Student: What surface does the binder cover on this target, the ArnR1-like winged helix-turn-helix domain-containing protein from Nitrososphaerota?

Tutor: A mostly helical face with many aromatic and aliphatic side chains. Nothing here is measured in a lab: the structures and the effect of every swap are computed predictions.

Student: The target sequence is: MFEPSGAIERSVMGWGNRGWVEIIEFILETCIQGALKTHIMYKCNLNSKQITQYVDFLIGCKLLDGKPESRRSKRHIYKTTELGKRYISAYKQLYDIFN

The starting binder, a nanobody, is: QVQLVESGGGVVQPGRSLRLSCAASGFTIISNLMGWYRQAPGKQRELVASIIVILGVPYYADSVKGRFTISRDNSKNTMYLQMNSLKPEDTAVYYCAKIPDPISLNTADVWGQGTQVTVSS

Modelled complex:
């Protein structure tokens, strides 16, 4: 039995801008248990400027949270929020539709 | 044929409300980052609000936070901007747009034609 909504979603969704969607998902997965900026850069193969821009966007959307590593540290630990985990789940569902 | 069509602009008094609509055709908004921009006379086009459509997750510019609400109806392939407590400073042409990625918020790969919003007594 074919699922018409699945086939329609695949053709109608225009999955052509996958780059940033995949990058966000990868950052959010990396940060599930908390991560420093340098860890995100290494895992995601992105430069410092790109990571700062993505992290700022994700914090602004409340998909990611950042807090000082310690009271006096300049470094932040970035941790995926519950909403961020919903993004990961939604991405995987869409990925399954197209693959 | 990829297209965005805005509607709902008009002339209103300060303190009143307007709701803008942006209907998309030729692509589905659900897998995209969509936004509303505005351009006042003599000024650069600026981002007002964006939405990660699949989750309905919004972002707002400071100048409109608390007054404007971005939303969508995926079944109608349409995005909305509810504009409350309008001020003369909100007078501009409002554009909906498909934003290519979160780090390029000053650019879009598809723009609507724009709809005029004028707030004056």
């Amino acid at each position: 039995m074919f699922e018409p909504s699945g086939a329609i979603e695949r053709s109608v969704m225009g999955w052509g801008n996958r780059g940033w969607v995949e990058i966000i998902e990868f950052i959010l997965e990396t940060c599930i248990q908390g991560a420093l900026k340098t860890h995100i850069m290494y895992k995601c193969n992105l430069n410092s400027k790109q990571i700062t821009q993505y992290v700022d966007f994700l914090i602004g959307c409340k998909l990611l949270d950042g807090k000082p590593e310690s009271r006096r540290s300049k470094r932040h630990i970035y941790k995926t929020t519950e909403l961020g985990k919903r993004y990961i789940s939604a991405y995987k569902q869409l990925y399954d539709i197209f693959n | 044929q990829v297209q965005l069509v805005e509607s709902g602009g008009g002339v209103v008094q300060p303190g009143r409300s307007l709701r803008l609509s942006c209907a998309a055709s030729g692509f589905t908004i659900i897998s995209n980052l969509m936004g509303w921009y505005r351009q006042a006379p003599g000024k650069q086009r600026e981002l007002v609000a964006s939405i990660i459509v699949i989750l309905g997750v919004p972002y707002y510019a400071d100048s409109v936070k608390g007054r404007f609400t971005i939303s969508r109806d995926n079944s109608k392939n349409t995005m909305y901007l509810q504009m409350n407590s309008l001020k003369p400073e909100d007078t501009a042409v409002y554009y909906c747009a498909k934003i290519p990625d979160p780090i390029s918020l000053n650019t879009a790969d598809v723009w609507g034609q724009g709809t005029q919003v004028t707030v004056s007594s």

With each chain numbered sequentially, which loops touch what?

Tutor: CDR1 meets the target's Trp15, Trp20 and Phe57. CDR2 covers target Phe57, Cys61 and the stretch from Leu83 to Leu94, while CDR3 lies around target Trp20, Gln53 and Tyr54.

Student: The first trial is Y59Q in CDR2, where the tyrosine only grazes target Gly60. Is it expected to enhance or reduce affinity?

Tutor: It is expected to enhance it, and the swap is kept. Gln59 hydrogen-bonds to the backbone of target Phe57 and rests against that residue, Gly60 and Cys61. A flexible amide probably suits this spot better than a rigid ring.

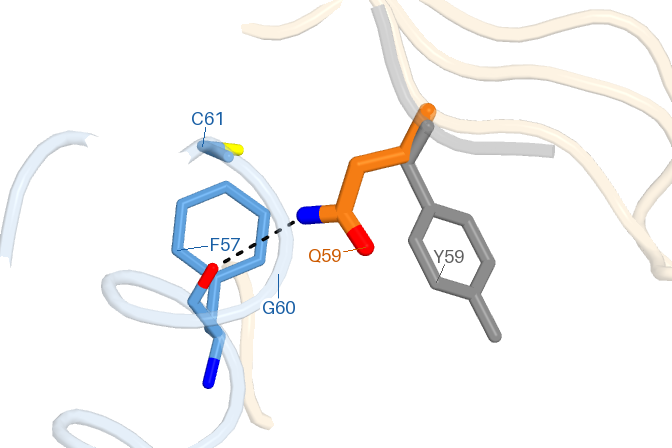
Y59Q is shown with the old side chain in gray, the new one in orange, and target Phe57, Gly60 and Cys61 in blue. Only one of the repeated predictions is pictured each time, with dashes for its possible hydrogen bonds; some don't hold up in repeat predictions, and the text doesn't count them.

Student: CDR1's Leu33 sits against target Trp20 and Phe57, and CDR3's Ile99 brushes that tryptophan. What does L33I with I99L do to binding?

Tutor: It greatly impairs predicted binding, leaving no reliable placement for the binder. Branching nearer the backbone at position 33 may fit the aromatic rings poorly, but neither swap is tested alone.

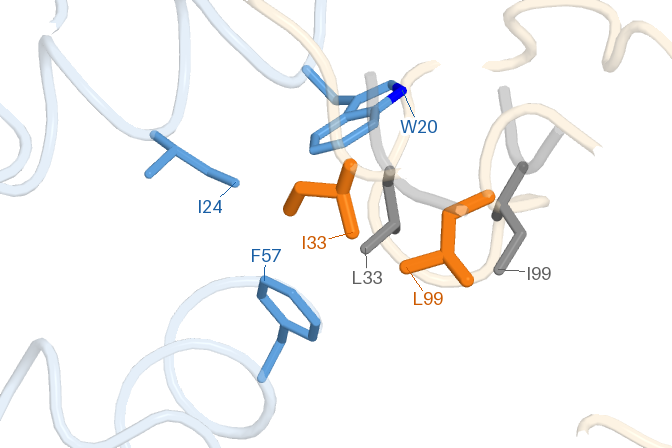
L33I and I99L appear with target Trp20, Ile24 and Phe57.

Student: CDR2's Ile52 touches target Phe57, Cys61 and Tyr87, while CDR3's Asp109 has no steady contact. Does I52T with D109L make a better, worse or equivalent binder?

Tutor: A far worse one in the prediction, with no trustworthy pose. Small, polar threonine may leave a hydrophobic patch poorly covered, though D109L could also disturb its own loop.

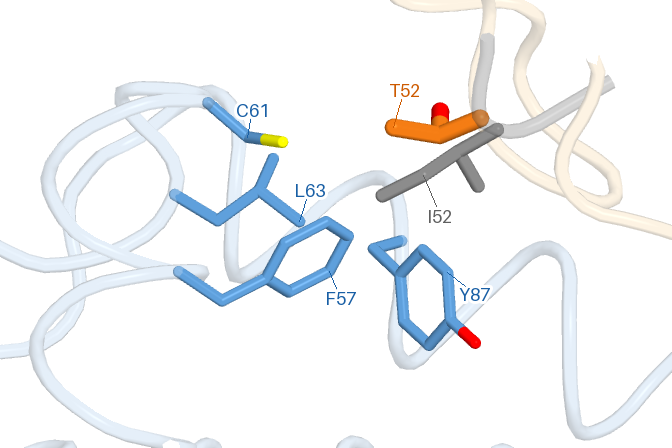
I52T appears with target Phe57, Cys61, Leu63 and Tyr87.

Student: In CDR1, Ile30 has no stable partner, and Leu33 meets target Trp20 and Phe57. Does I30R with L33F enhance affinity over the best design so far?

Tutor: No, predicted affinity is sharply diminished, and the binder's position becomes uncertain. Phenylalanine might crowd the target's rings, or the added charge might be unwelcome.

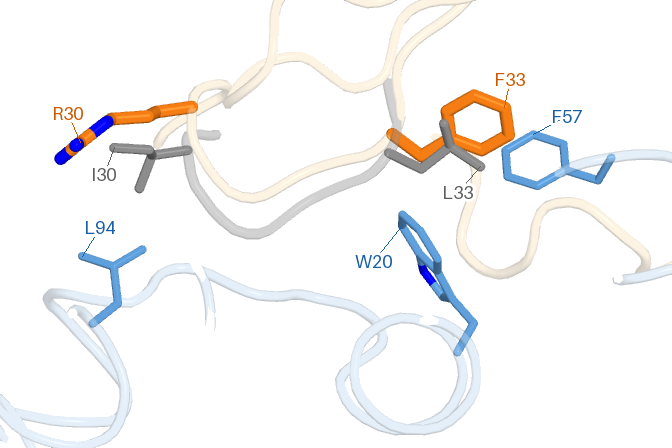
L33F and I30R are shown with target Trp20, Phe57 and Leu94.

Student: L33M changes that same leucine, and I54G removes a CDR2 side chain lying on target Tyr87, Ala90 and Leu94. Does the pair damage binding?

Tutor: It does; modelled binding suffers badly, and no dependable complex emerges. Glycine gives up hydrophobic surface and loosens the backbone, a plausible cost that cannot be separated from the methionine's effect.

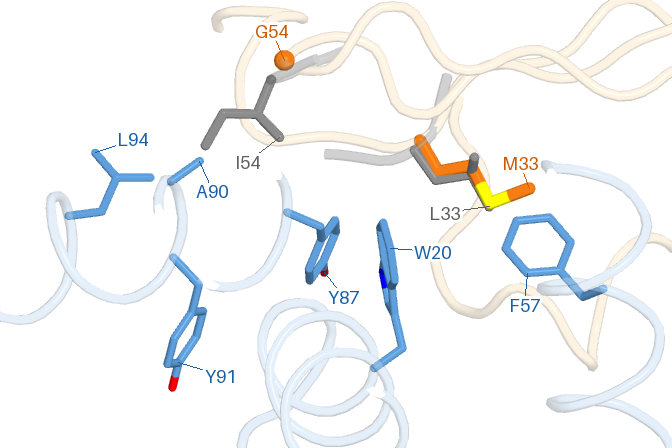
L33M and I54G appear with target Trp20, Phe57, Tyr87, Ala90 and Leu94.

Student: I54W enlarges that CDR2 residue, and D101I replaces a CDR3 aspartate hydrogen-bonded to target Tyr54. Should that enhance or reduce affinity?

Tutor: It is expected to reduce it greatly. There is no reliable pose to inspect, but tryptophan may be too bulky against the helix, and isoleucine may alter CDR3's shape.

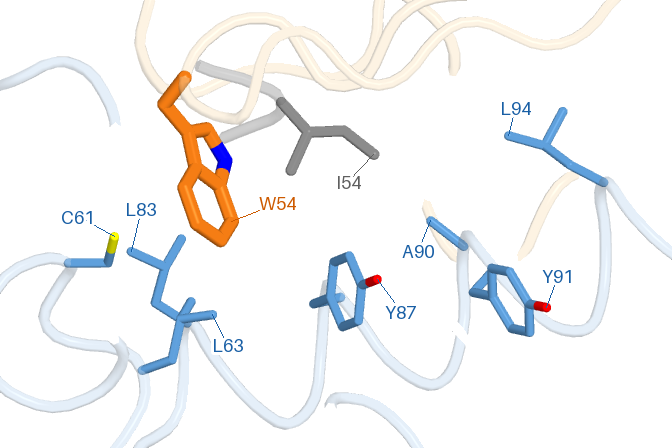
I54W is shown with target Tyr87, Ala90, Tyr91 and Leu94.

Student: CDR3's Ile103 contacts target Gln50, Gln53 and Tyr54. Explain what I103T does to binding.

Tutor: It leaves predicted binding about unchanged and is not kept. Thr103 still meets target Gln53 and Tyr54, adding a backbone hydrogen bond to Gln53, while binder Asp101 loses its bond to Tyr54. This partly polar patch seems to tolerate a smaller, neutral residue.

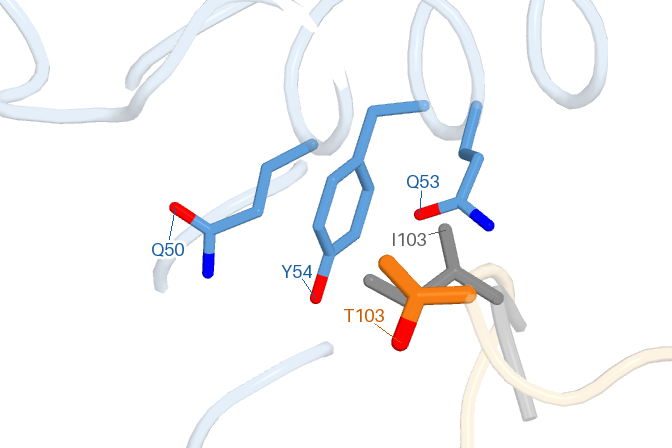
I103T appears with target Gln50, Gln53 and Tyr54.

Student: CDR1's Ser31 touches target Trp15, while binder Leu33 and Ile52 share target Phe57. Is S31F with L33M and I52F better, worse or equivalent?

Tutor: It is predicted to be a worse binder, without a settled placement. The added rings may overfill an already aromatic interface, though no single swap can be blamed.

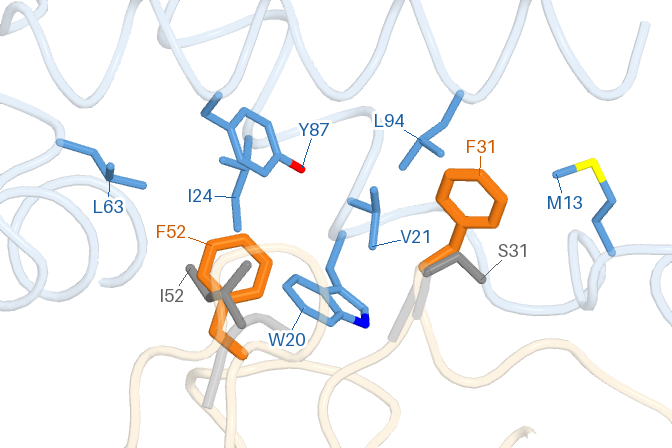
I52F and S31F appear with target Trp20, Val21, Leu63 and Tyr87.

Student: S31G trims that serine, and P102M replaces a CDR3 proline nestled against target Trp20, Tyr54 and Phe57. Does this variant show enhanced affinity?

Tutor: No, computed affinity is diminished, and the new contacts are uncertain. Proline may both stiffen the loop and fit the aromatic cluster, although the glycine could contribute to the loss.

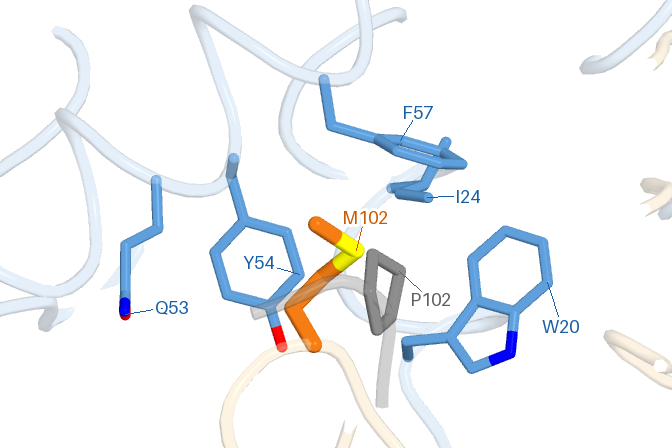
P102M is shown with target Trp20, Tyr54 and Phe57.

Student: S31H again changes the serine beside target Trp15, and V57F replaces a CDR2 valine touching target Cys61 and Leu83. Does that damage binding?

Tutor: It doesn't; predicted binding is about stable. His31 meets target Arg18, and the new phenylalanine reaches target Leu63, Leu83 and Tyr87. Binder Ile52, however, trades target Cys61 and Tyr87 for Trp20, so gains and losses may cancel. The best design so far still carries only Y59Q.

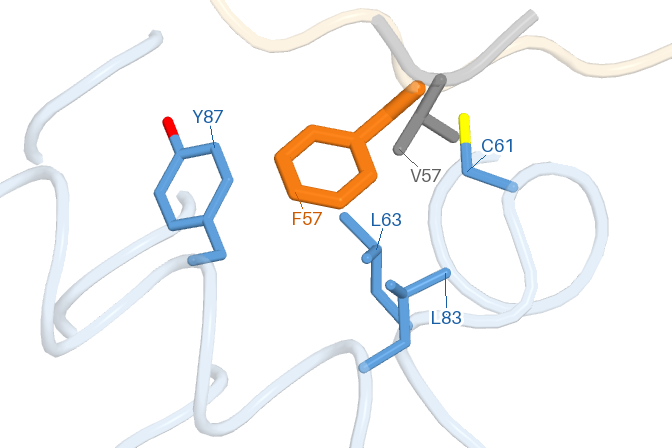
V57F appears with target Cys61, Leu63, Leu83 and Tyr87.

Student: D101M alone replaces the aspartate bonded to target Tyr54. Is it expected to enhance or reduce affinity?

Tutor: To reduce it, with no convincing pose predicted. That hydrogen bond disappears harmlessly with I103T, so its loss is an incomplete explanation. Perhaps aspartate also supports the loop's shape.

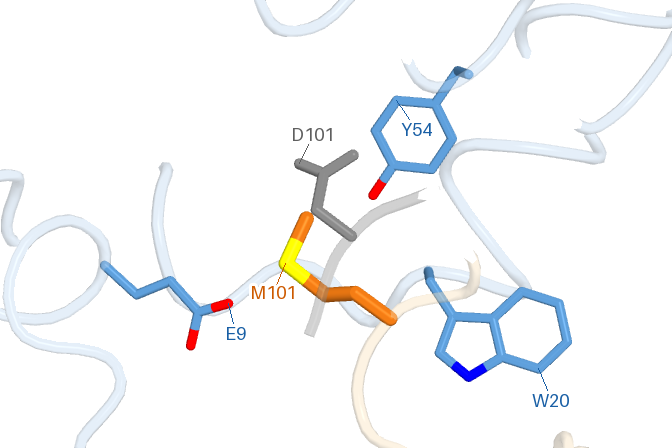
D101M is shown with target Glu9, Trp20 and Tyr54.

Student: CDR2's Leu55 lies against target Arg86 and Tyr87, and CDR3's Pro100 makes a backbone hydrogen bond to target Trp20. What does L55V with P100K do?

Tutor: It greatly enhances predicted binding, and both swaps are kept. Val55 retains target Tyr87, while Lys100 only skims Trp20. Elsewhere, binder Ile30 gains target Leu94, and binder Asp101 exchanges its bond to target Tyr54 for contact with Trp20. The loops may settle more favorably, but these contacts neither explain so large a gain nor show which swap drives it.

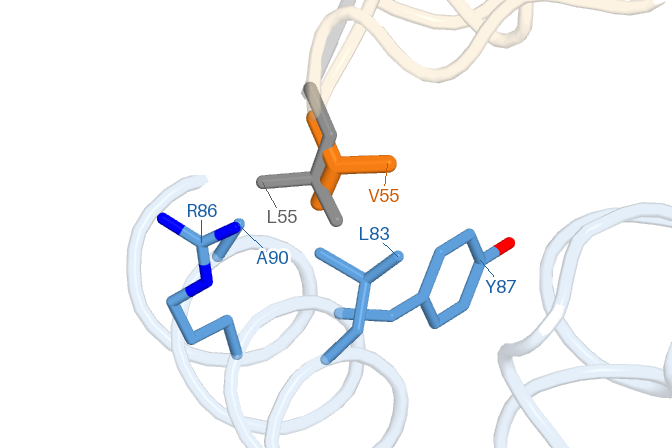
L55V appears with target Leu83, Arg86, Tyr87 and Ala90.

Student: Binder Asn32 grazes target Trp20, and binder Leu33 and Asp101 rest on it. How does N32L with L33W and D101W compare: better, worse or equivalent?

Tutor: Far worse, by prediction, with no credible placement. Two new tryptophans around the target's own could simply be too much bulk.

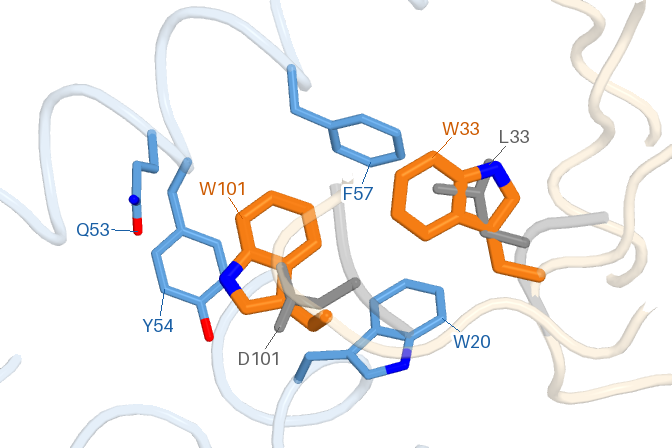
D101W and L33W appear with target Trp20, Gln53, Tyr54 and Phe57.

Student: Binder Val57 touches target Cys61 and Leu83, binder Gln59 now touches that cysteine, and binder Ile103 meets target Gln53 and Tyr54. Do V57I, Q59Y and I103L together enhance affinity?

Tutor: No, modelled affinity is diminished, and the binder shifts. Ile57 moves onto target Leu63 and Tyr87, Tyr59 meets target Gly60, and Leu103 adds target Gln50. Binder Ile30 loses target Leu94. Undoing the helpful Y59Q is a reasonable suspect, though it is not isolated here.

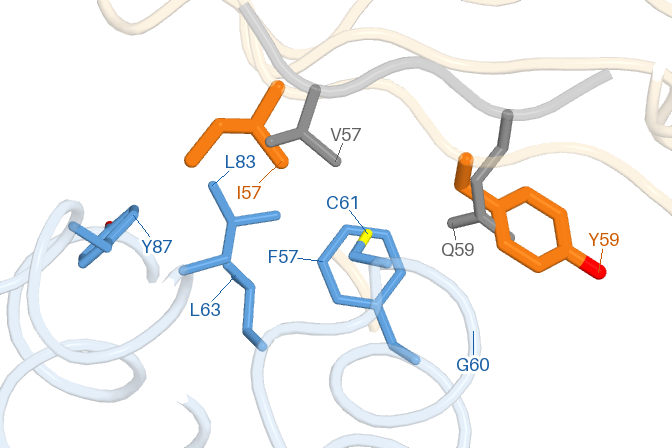
V57I and Q59Y are shown with target Gly60, Cys61, Leu63, Leu83 and Tyr87.

Student: Binder Ser31 now only brushes target Trp20, Val21 and Leu94. Binder Ile54 covers target Tyr87, Ala90 and Leu94, and binder Ile103 sits as before. Does S31D with I54M and I103L damage binding?

Tutor: It doesn't; predicted binding improves, and all three are carried forward. Asp31 hydrogen-bonds to target Tyr95, Met54 contacts target Tyr87, Ala90 and Tyr91, and Leu103 keeps target Gln53 and Tyr54. A carboxylate suits a tyrosine hydroxyl, and flexible methionine fits well against rings, so either or both may help.

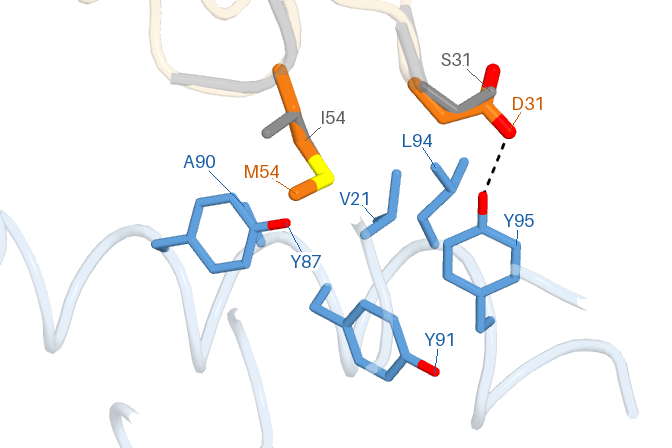
I54M and S31D appear with target Tyr87, Ala90, Tyr91, Leu94 and Tyr95.

Student: M54L and L103Y replace two of those new residues, and D101G removes the side chain resting on target Trp20. Is the combination expected to enhance or reduce affinity?

Tutor: It is expected to reduce it. Leu54 keeps the methionine's partners and adds target Leu94, and Tyr103 retains target Gln53 and Tyr54, but Gly101 scarcely reaches Trp20. A floppier CDR3 is one possible cause.

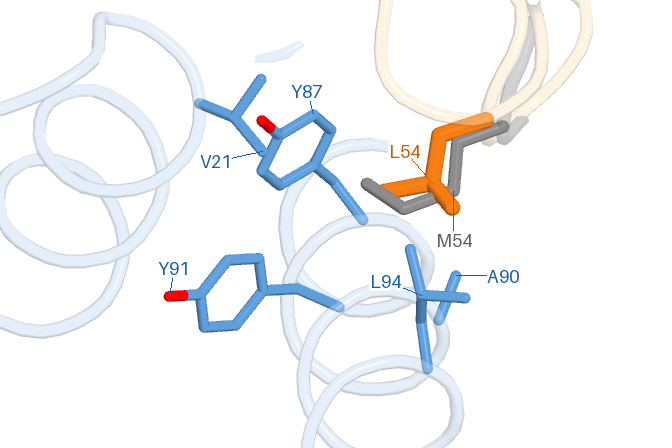
M54L is shown with target Tyr87, Ala90, Tyr91 and Leu94.

Student: With binder Asp101 against target Trp20, and binder Leu103 against target Gln53 and Tyr54, evaluate D101L with L103D: better, worse or equivalent?

Tutor: A far worse binder, as computed. Leu101 touches target Trp20 and Phe57, but Asp103 has only a backbone hydrogen bond to target Gln53. Lost packing and a new charge at 103 may be costly, as may losing aspartate at 101.

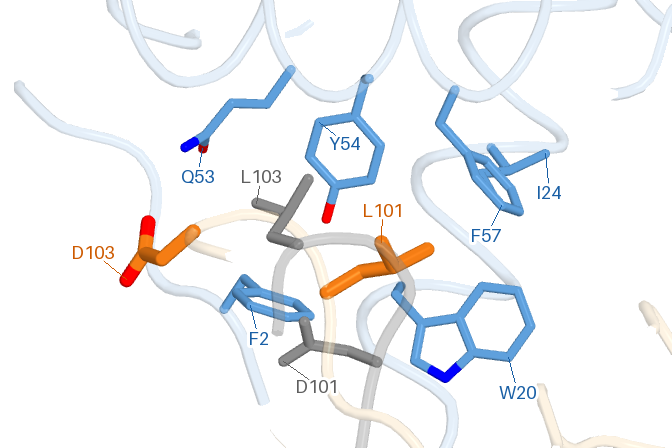
D101L and L103D appear with target Trp20, Gln53, Tyr54 and Phe57.

Student: Binder Gln59 lies against target Gly60 and Cys61. Does Q59E enhance affinity over the best design so far?

Tutor: No, predicted affinity is diminished, even though Glu59 touches target Cys61 and hydrogen-bonds to its backbone. The two side chains are similar in shape, so the likely cost is partly burying a charge.

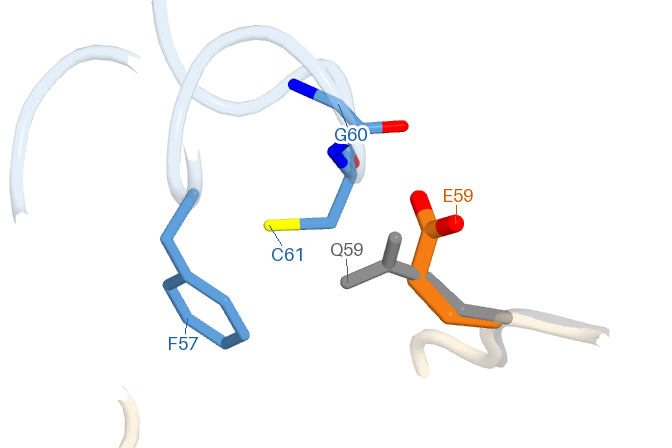
Q59E is shown with target Phe57, Gly60 and Cys61.

Student: Which design comes out best overall?

Tutor: The one carrying S31D, I54M, L55V, Y59Q, P100K and I103L, which is predicted to bind far better than the start, with a confidently modelled interface.

Its sequence is: QVQLVESGGGVVQPGRSLRLSCAASGFTIIDNLMGWYRQAPGKQRELVASIIVMVGVPQYADSVKGRFTISRDNSKNTMYLQMNSLKPEDTAVYYCAKIKDPLSLNTADVWGQGTQVTVSS

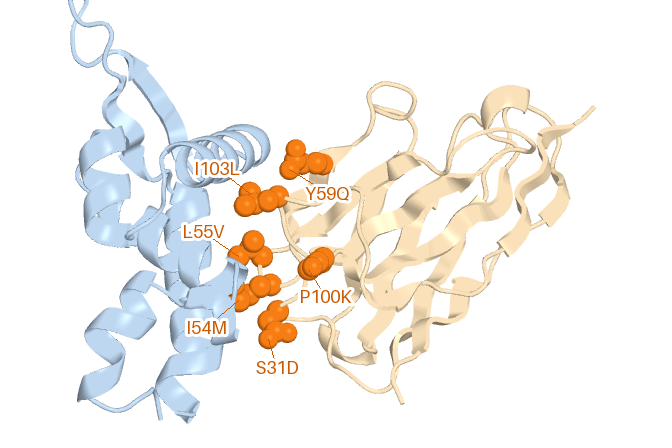
The whole final complex shows the target in pale blue and the binder in pale orange, with side chains that differ from the start as orange spheres.

Student: So what does this target want from a binder?

Tutor: The predictions favor moderately sized hydrophobic side chains against its aromatic rings. Binder Leu33 and Pro102 cover target Trp20, and binder Pro102 and Ile52 cover target Phe57. Binder Met54 and Val55 meet target Tyr87, flanked by binder Val57 on target Leu83 and binder Ile30 on target Leu94.

Around that core, they favor neutral glutamine at binder position 59, aspartate at 101, and an uncharged residue such as leucine at 103. Binder Asp31, facing target Tyr95, and binder Lys100 belong to favorable combinations, though neither is tested alone.

They disfavor tyrosine or glutamate at 59 and methionine at 101. Less certainly, because those swaps come in groups, they argue against replacing binder Leu33, Ile52 or Pro102, putting glycine or tryptophan at 54, or placing aspartate at 103.